# Reading an Interface: A Nanobody on a Four-Helix Bundle

Target, a four-helix bundle protein from Weeksellaceae (possibly one domain of it): MNKIKINLDKSNLNAIVYILMNFEIPVEASNFAFKALLSICEDVCIKLEKKAITERKNTKNFNISLKYFEAFALENVLRLFLDQNNEEHYILNSARLVANQINAKL

Starting binder, a nanobody: QVQLQESGGGLVQPGGSLRLSCAASGSISRFSSVGWYRQPPGKQREWVATIERTGTLTYADSVKGRFAISRDNAKNTVYLQMNDLKPEDTAVYYCNAKSLAENSWGQGTQVTVSS

Co-folded model of the target and the binder:
């Protein structure tokens, strides 16, 4: 099973963790597929939180390796977040960076 | 799945320009992301530019300021205007359309930047 590597810095990683911890799908948009993806992303979030602690003083970019299904779930959750937000700011740009890197390698 | 066909690749000198087109067999407005990726020789495929469902245009740092992505929803076509081309832009360029249910890729068009 091939791993998907994404390259980002600590600030990007913290933004992704923030999204995963705070993002809620409106009841009207919720469906079985997104509930399944969110469930997978609960475990991904734990992995990313641990990585964020490890890299908290790192000023350089680093890699995170994700299993295929983890990367798939993360990308789709991030794209749902982006579909509901259209402004240019740091958190949205971090989501774009990660989602687009995943999509390149899927 | 939607069918995607790239065109407009070719050989160009450094500093030159090319415009890539991606014709889709159906609506591209329903995807959360449409855009361009590239695979340089001997490297993994990498992101170049995307248009999000909201209309936001985003670019990889390596092409920002030189490349411009656009779309024409009436023609179901996505474009990539590439200016100030450099040898490192040499790659096969792929069009992509992504939603939860669908992740469609074109067959690619070769862009070669060489003096």
């Amino acid at each position: 099973m091939n791993k998907i590597k994404i390259n980002l810095d600590k600030s990007n990683l913290n933004a992704i963790v923030y999204i995963l911890m705070n993002f809620e799908i409106p009841v009207e948009a919720s469906n079985f597929a997104f509930k399944a993806l969110l469930s997978i992303c609960e475990d991904v979030c734990i992995k990313l939180e641990k990585k964020a602690i490890t890299e908290r003083k790192n000023t350089k970019n680093f890699n995170i390796s994700l299993k295929y299904f983890e990367a798939f779930a993360l990308e789709n959750v991030l794209r749902l977040f982006l579909d509901q937000n259209n402004e240019e700011h740091y958190i949205l740009n971090s989501a774009r960076l990660v989602a687009n890197q995943i999509n390149a390698k899927l | 799945q939607v069918q995607l066909q790239e065109s407009g690749g070719g050989l160009v000198q450094p500093g030159g320009s090319l415009r890539l087109s991606c014709a889709a067999s159906g609506s591209i407005s329903r995807f959360s992301s449409v855009g361009w990726y590239r695979q340089p020789p001997g490297k993994q495929r990498e992101w170049v530019a995307t248009i999000e469902r909201t209309g936001t245009l985003t670019y990889a740092d390596s092409v920002k300021g030189r490349f411009a992505i656009s779309r024409d929803n009436a023609k179901n076509t996505v474009y990539l205007q590439m200016n100030d081309l450099k040898p490192e832009d040499t790659a096969v360029y792929y069009c992509n359309a992504k939603s939860l249910a669908e992740n469609s890729w074109g067959q690619g068009t070769q862009v070669t930047v060489s003096s």

Both chains were numbered sequentially from their first residue, so the nanobody numbers do not follow an antibody scheme. Both chains also have an Asn103, so each mention says whose it is.

Structures and outcomes alike were computed, not measured: each outcome is a model's estimate of how well the two surfaces fit, and real binding remains unknown.

The site lay mostly on the target's helices. At one end, target Phe34 offered a nonpolar surface near Asn76. Charged residues followed: Glu75, Arg79, Asp83 and Arg96. At the other end were Asn100, Asn103 and Ala104. In the starting model, binder Glu52 paired with target Arg96, and binder Arg53 with target Asp83. CDR3 covered the region from Phe34 to Asn103, while framework residues Tyr37, Arg45, Trp47 and Trp105 held the Asn100 to Ala104 end.

## Arg96 and the nonpolar surface

Trial 1 tested T58E, in CDR2. Predicted affinity fell sharply, and the baseline stayed as it was. Thr58 had rested against target Arg96; with Glu58, the model could not place the binder with confidence. An acid facing an arginine sounds attractive, but binder Glu52 already paired with Arg96, so a second negative charge close by may have added more repulsion than attraction.

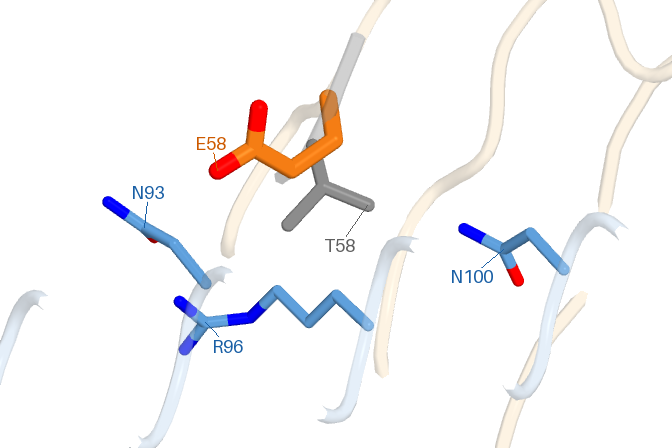
Close-up of T58E near target Asn93, Arg96 and Asn100, with the old side chain in gray, the new one in orange and the target's residues in blue. Only one of the repeated predictions is pictured each time, with dashes for its possible hydrogen bonds; a bond that most other predictions lack is treated as absent in the text.

Trial 2 tested L100F, in CDR3. The modelled interface improved, and Phe100 was carried forward into a new baseline. Leu100 had touched target Phe34 and Asn76. Phe100 kept both and also reached Ala33 and Leu37. The likely reason is size: a larger, aromatic side chain could cover more of this nonpolar surface.

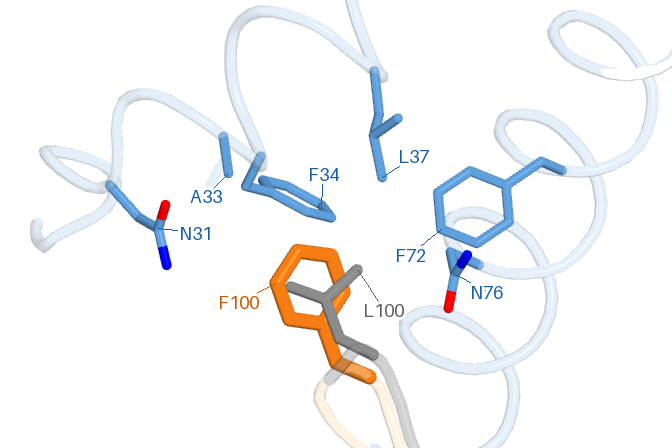
Close-up of L100F with target Asn31, Ala33, Phe34, Leu37, Phe72 and Asn76.

Trial 3 tested T56D, in CDR2. The variant scored below the baseline and was not kept. Thr56 had made only passing contact with target Asn86, Glu88 and Arg96, whereas Asp56 formed a salt bridge with Arg96. Elsewhere, binder Glu52 lost its own salt bridge to that arginine, and binder Ser32 lost its contacts with Arg79 and Asp83. The new acid seems to have replaced an existing charge pair rather than added one.

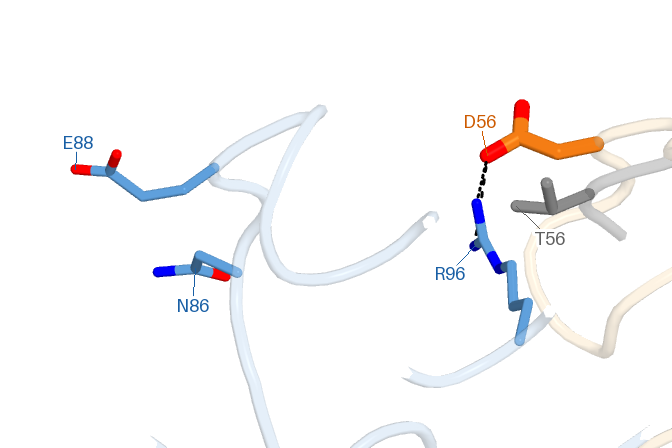
Close-up of T56D with target Asn86, Glu88 and Arg96.

Trial 4 tested T56D + A101L, pairing the CDR2 acid with a substitution in CDR3. Predicted affinity rose, and both changes entered the baseline. Asp56 again bridged to target Arg96, and Glu52 again lost its salt bridge there. Ala101 had made no lasting contact, but Leu101 packed against target Leu37 and Phe72, and its backbone hydrogen-bonded to Asn76. Since T56D alone had scored lower, the added leucine probably made the difference by covering nonpolar surface, although A101L was not tested without Asp56.

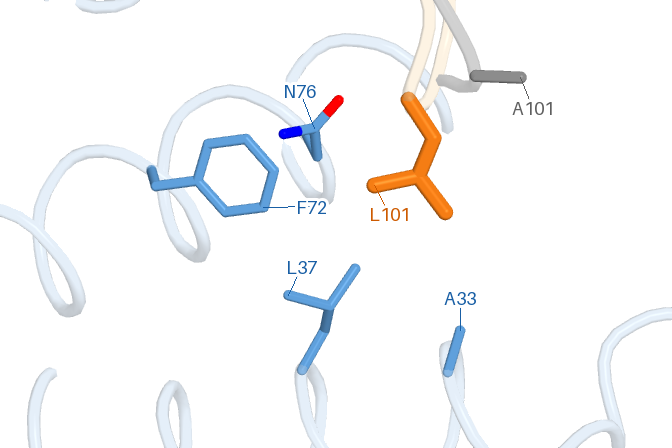
Close-up of A101L, from the T56D + A101L pair, with target Ala33, Leu37, Phe72 and Asn76.

Trial 5 tested T58M, returning to the CDR2 position of the first trial. The modelled interface improved, and Met58 joined the baseline. In the current model Thr58 had only grazed target Arg96 and Asn100; Met58 packed against Asn93 and Arg96. A long, uncharged side chain could plausibly lie along the arginine without adding to the acids already gathered there.

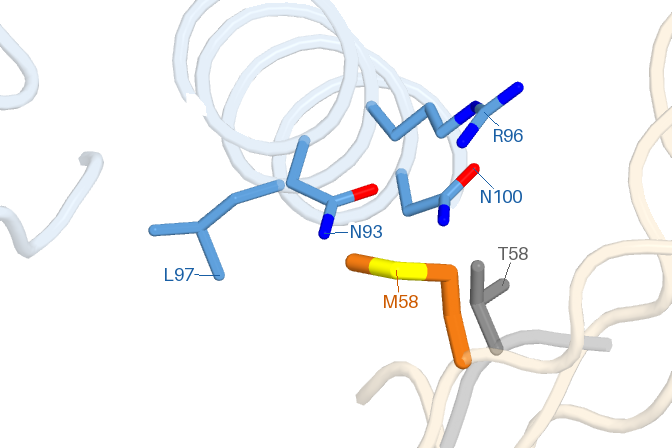
Close-up of T58M with target Asn93, Arg96, Leu97 and Asn100.

## CDR1, CDR2 and the flanks of CDR3

Trial 6 tested D56E + N103P, one substitution in CDR2 and one in CDR3. The pair scored far below the baseline and was dropped. Before the change, Asp56 had paired with target Arg96, and binder Asn103 had hydrogen-bonded to target Asn103. Afterward the model gave no trustworthy placement. Glutamate is longer than aspartate, and proline cannot offer asparagine's polar side chain, but the combined test could not say which change did the harm.

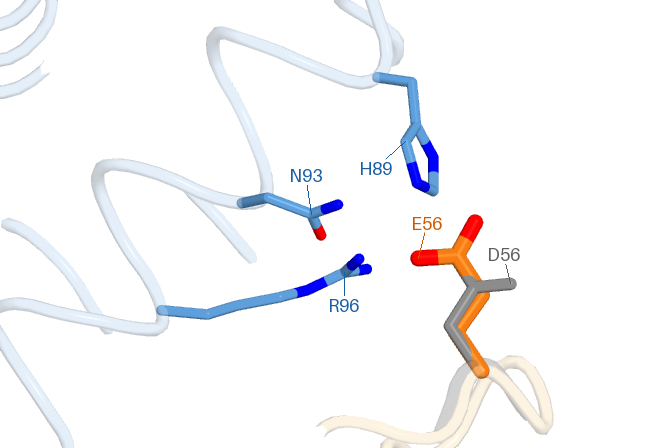
Close-up of D56E, from the D56E + N103P pair, laid onto the earlier design's pose, with target His89, Asn93 and Arg96.

Trial 7 tested L101K, in CDR3. Predicted affinity fell, and Leu101 stayed. The leucine had packed on target Phe72 while its backbone hydrogen-bonded to Asn76; Lys101 held neither contact. Neighboring binder Lys98 also lost its contacts with Glu75 and Asn76, though binder Ser33 and Glu52 gained hydrogen bonds to Asn100. A charged side chain was probably a poor match for the nonpolar surface around Phe72.

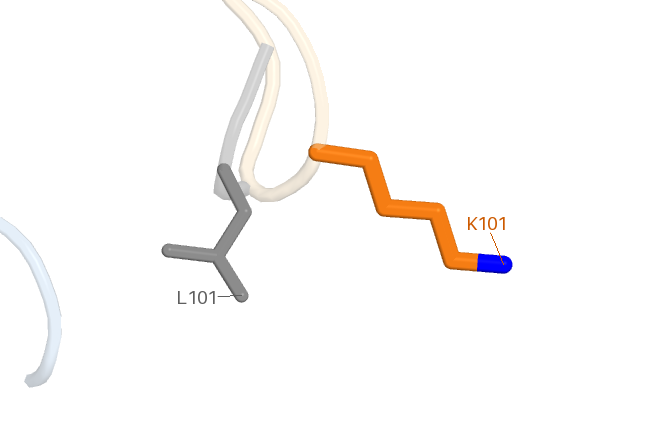
Close-up of L101K, with the old binder laid onto the new pose; no target residue is close enough to be drawn.

Trial 8 tested E52Y, in CDR2. The result was a steep drop in predicted affinity, so Glu52 remained. It had packed against target Arg96 and formed a salt bridge with it. With Tyr52, the modelled complex lost its confident arrangement. Tyrosine is neutral and cannot replace that charge pair, which probably accounts for at least part of the fall.

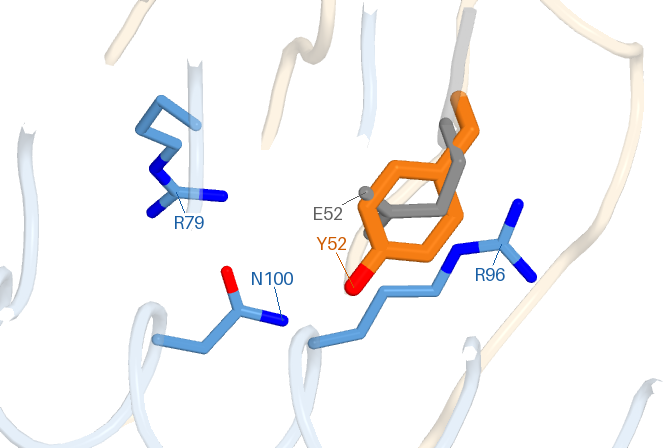
Close-up of E52Y laid onto the earlier design's pose, with target Arg79, Arg96 and Asn100.

Trial 9 tested S33K, in CDR1. It scored far below the baseline, and Ser33 was retained. The serine had made only slight contact with target Arg79 and Asn100, yet with Lys33 the model found no dependable pose. Lysine is much larger and carries the same charge as Arg79, so crowding, repulsion or both may have been at work.

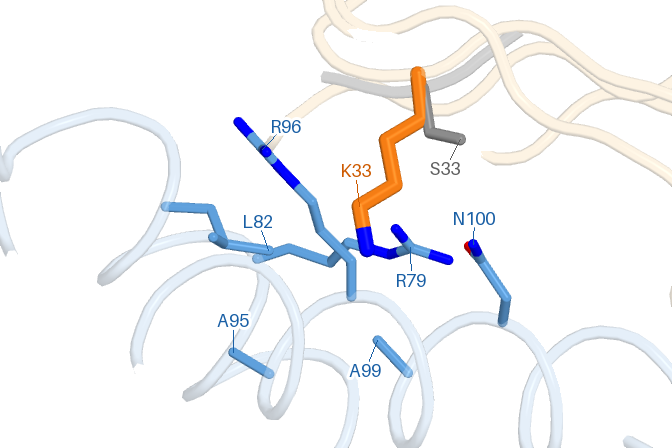
Close-up of S33K laid onto the earlier design's pose, with target Arg79, Leu82, Ala95, Arg96, Ala99 and Asn100.

## The CDR3 surface

Trial 10 tested F100N. The modelled interface deteriorated, and Phe100 stayed in the baseline. The phenylalanine had packed on target Phe34, Leu37, Asn76 and Leu80, but Asn100 made only light contact with Phe34 and Asn76. Binder Leu101 lost its backbone hydrogen bond to Asn76, and binder Lys98 its packing on Glu75. A small polar side chain probably could not replace the aromatic ring on this largely nonpolar surface.

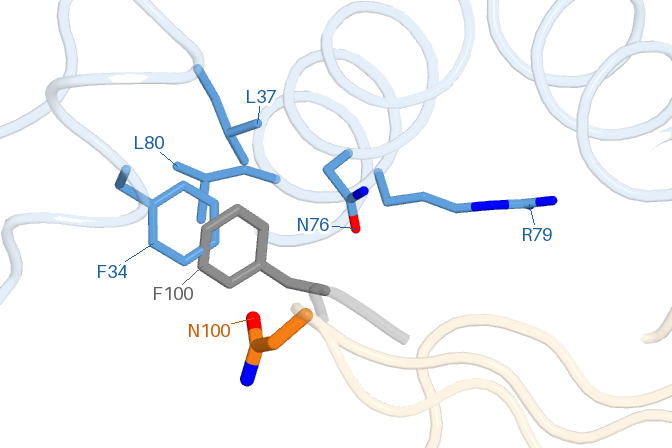
Close-up of F100N with target Phe34, Leu37, Asn76, Arg79 and Leu80.

Trial 11 tested N96W. Predicted affinity dropped heavily, and the substitution was rejected. Asn96 had hydrogen-bonded to target Asn103. Trp96 kept that bond and added packing on Arg79 and Asn103, so its own contacts do not explain the fall. Elsewhere, however, hydrogen bonds from binder Ser32 to Asp83 and from binder Thr54 to Arg96 disappeared. The much larger side chain may have disturbed the surrounding fit.

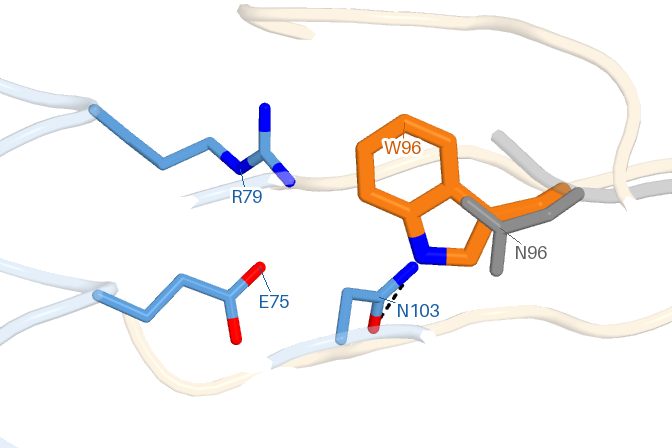
Close-up of N96W with target Glu75, Arg79 and Asn103.

Trial 12 tested K98S. The score was essentially unchanged, and the baseline kept its lysine. Lys98 had packed on target Glu75 and Arg79 and hydrogen-bonded to Asn76. Ser98 gave up those contacts but hydrogen-bonded to target Asn103, while binder Glu52 gained a hydrogen bond to Asn100. The new polar contacts may have offset the lost ones.

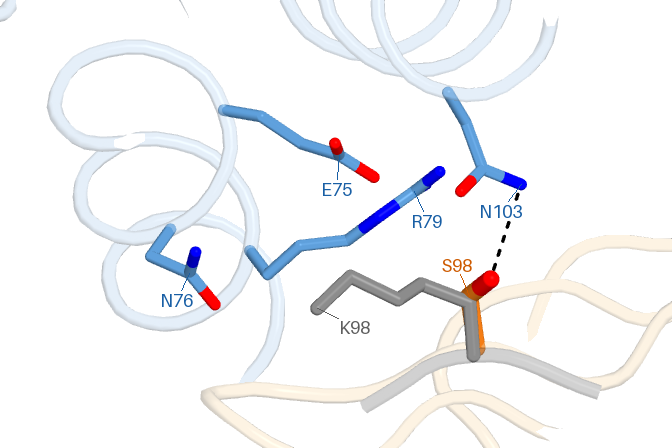
Close-up of K98S with target Glu75, Asn76, Arg79 and Asn103.

Trial 13 tested N103T. It scored level with the baseline, which was left unchanged. Binder Asn103 had hydrogen-bonded to target Asn103, whereas Thr103 only brushed against that residue. Binder Glu52 gained a hydrogen bond to Asn100, and binder Lys98 packed on target Asn103. The lost bond therefore seems to have been dispensable, at least with a small polar replacement.

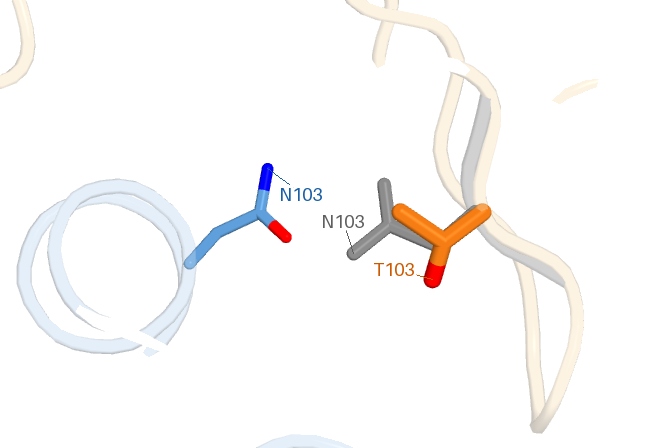
Close-up of N103T with target Asn103.

Trial 14 tested N96L. The modelled interface deteriorated badly, and Asn96 was kept. Its hydrogen bond to target Asn103 had no counterpart in the variant, for which the model reached no reliable pose. Leucine has no polar side-chain group to make such a bond, a likely part of the problem. The Trp96 variant had kept the bond and still fared badly, so the bond alone was evidently not enough.

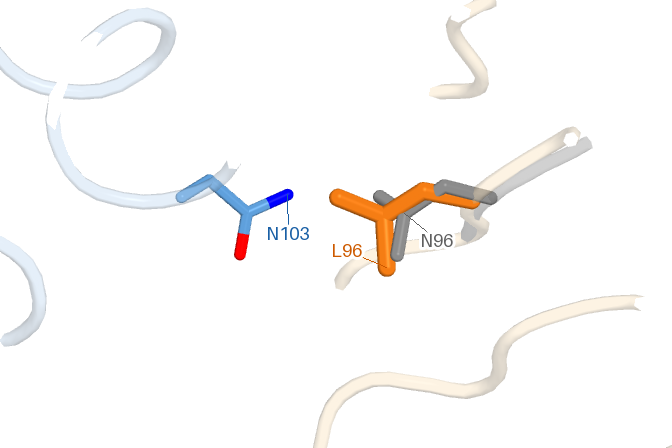
Close-up of N96L laid onto the earlier design's pose, with target Asn103.

Trial 15 tested F100L, restoring the residue found in the starting design. The variant scored below the baseline, so Phe100 stayed. Leu100 packed on target Asn76, Arg79 and Leu80 but lost Phe34 and Leu37. Binder Arg53 gained hydrogen bonds to the backbone of Leu82 and Asp83, yet Leu101 no longer packed on Phe72. The smaller side chain probably covered less of the nonpolar surface, in keeping with the gain when leucine first gave way to phenylalanine.

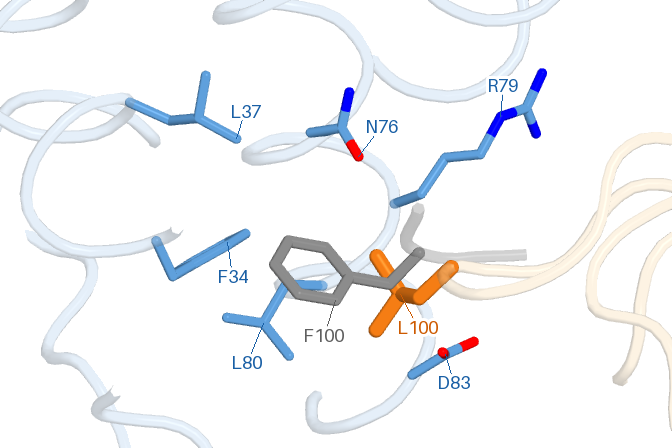
Close-up of F100L with target Phe34, Leu37, Asn76, Arg79, Leu80 and Asp83.

Trial 16 tested L101F. Predicted affinity fell, and Leu101 was retained. Although phenylalanine is also nonpolar, Phe101 held no lasting contact: the packing on target Phe72 and the backbone hydrogen bond to Asn76 were both gone. Its larger ring may simply not have fitted where leucine did.

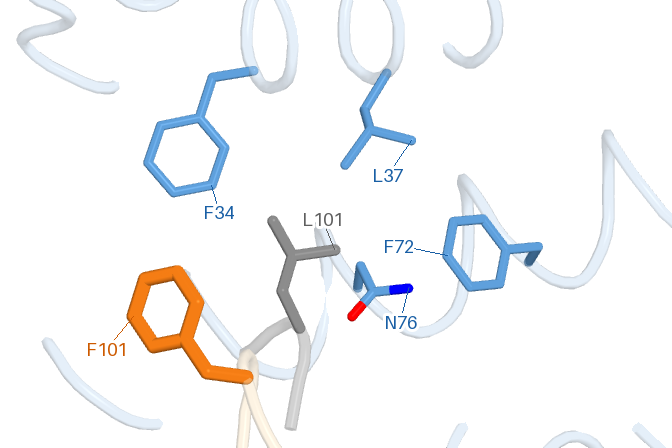
Close-up of L101F with target Phe34, Leu37, Phe72 and Asn76.

Trial 17 tested K98I. There was no meaningful change in score, and Lys98 remained. Ile98 lost the contacts with target Glu75 and Asn76, kept packing on Arg79 and added Asn103. With serine and isoleucine both matching lysine, the position appeared to tolerate very different side chains.

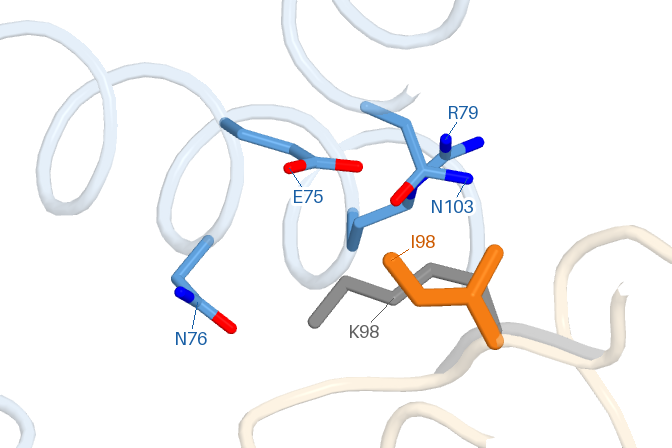
Close-up of K98I with target Glu75, Asn76, Arg79 and Asn103.

Trial 18 tested L101A, restoring the starting residue at this position. The modelled interface deteriorated, and the leucine was kept. Ala101 held neither the packing on target Phe72 nor the backbone hydrogen bond to Asn76, and binder Lys98 lost its contacts with Glu75 and Asn76. Alanine was probably too small to cover the nonpolar surface.

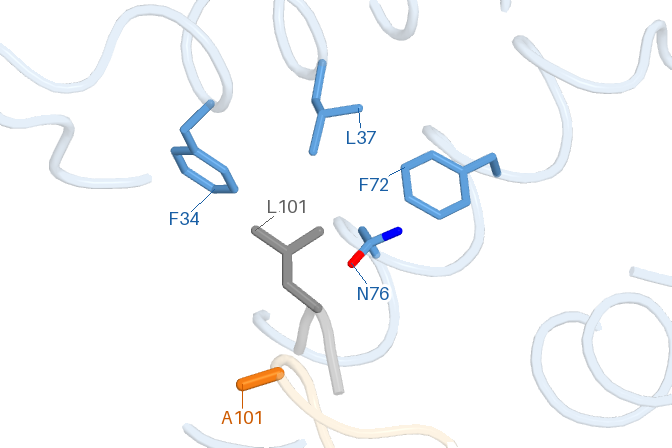
Close-up of L101A with target Phe34, Leu37, Phe72 and Asn76.

Trial 19 tested N103Y. The variant scored below the baseline, and Asn103 stayed. Tyr103 made no lasting contact with the target, and binder Thr54 lost its hydrogen bond to Arg96, although binder Met58 gained packing on Leu97. Because threonine had been tolerated without the original hydrogen bond, tyrosine's bulk is the likelier problem.

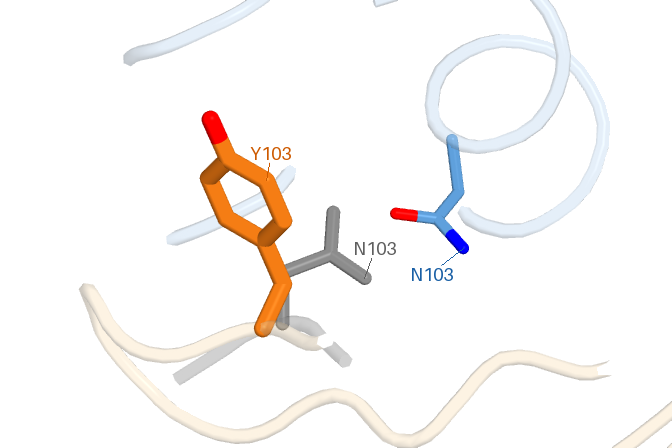
Close-up of N103Y with target Asn103.

## The final interface and its lessons

The best design was the baseline established in Trial 5, carrying T56D, T58M, L100F and A101L. It scored far above the starting nanobody, and its pose was modelled with confidence.

Final design: QVQLQESGGGLVQPGGSLRLSCAASGSISRFSSVGWYRQPPGKQREWVATIERTGDLMYADSVKGRFAISRDNAKNTVYLQMNDLKPEDTAVYYCNAKSFLENSWGQGTQVTVSS

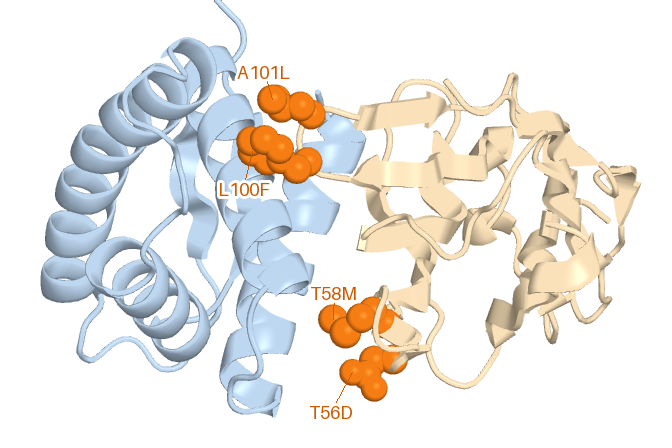
The whole final complex, with the target in pale blue, the binder in pale orange and the side chains that differ from the start shown as orange spheres.

The predictions favored a binder that covered the target's nonpolar surface with CDR3. Position 100 called for a large aromatic side chain: phenylalanine scored above leucine in both comparisons and above asparagine, as it spread over Phe34, Leu37 and Leu80. Position 101 called for a mid-sized nonpolar one. Leucine packed on Phe72, while lysine, phenylalanine and alanine all scored lower.

Around target Arg96, the predictions favored keeping the acid at position 52, though only tyrosine was tried in its place. Asp56 also paired with Arg96 in the final model, but its own value is unsettled: it scored lower alone and higher only alongside Leu101, and D56E was tested only together with N103P. At position 58, a long, uncharged methionine was favored and glutamate strongly disfavored. More negative charge near Arg96 was not automatically better.

Facing target Asn103, position 96 favored asparagine, with both tryptophan and leucine far worse. Position 103 accepted asparagine or threonine but not tyrosine, which suggests keeping it small and polar. Position 98 was permissive. At position 33, lysine was strongly disfavored, so a small residue looks the safer choice near Arg79. The framework contacts around Asn100, Asn103 and Ala104 persisted in the final model, but no substitution tested them.

The broad advice from these predictions is to fill the nonpolar surface with side chains of the right size, preserve the Glu52 pairing with Arg96, and avoid bulk or added positive charge where the binder already fits closely.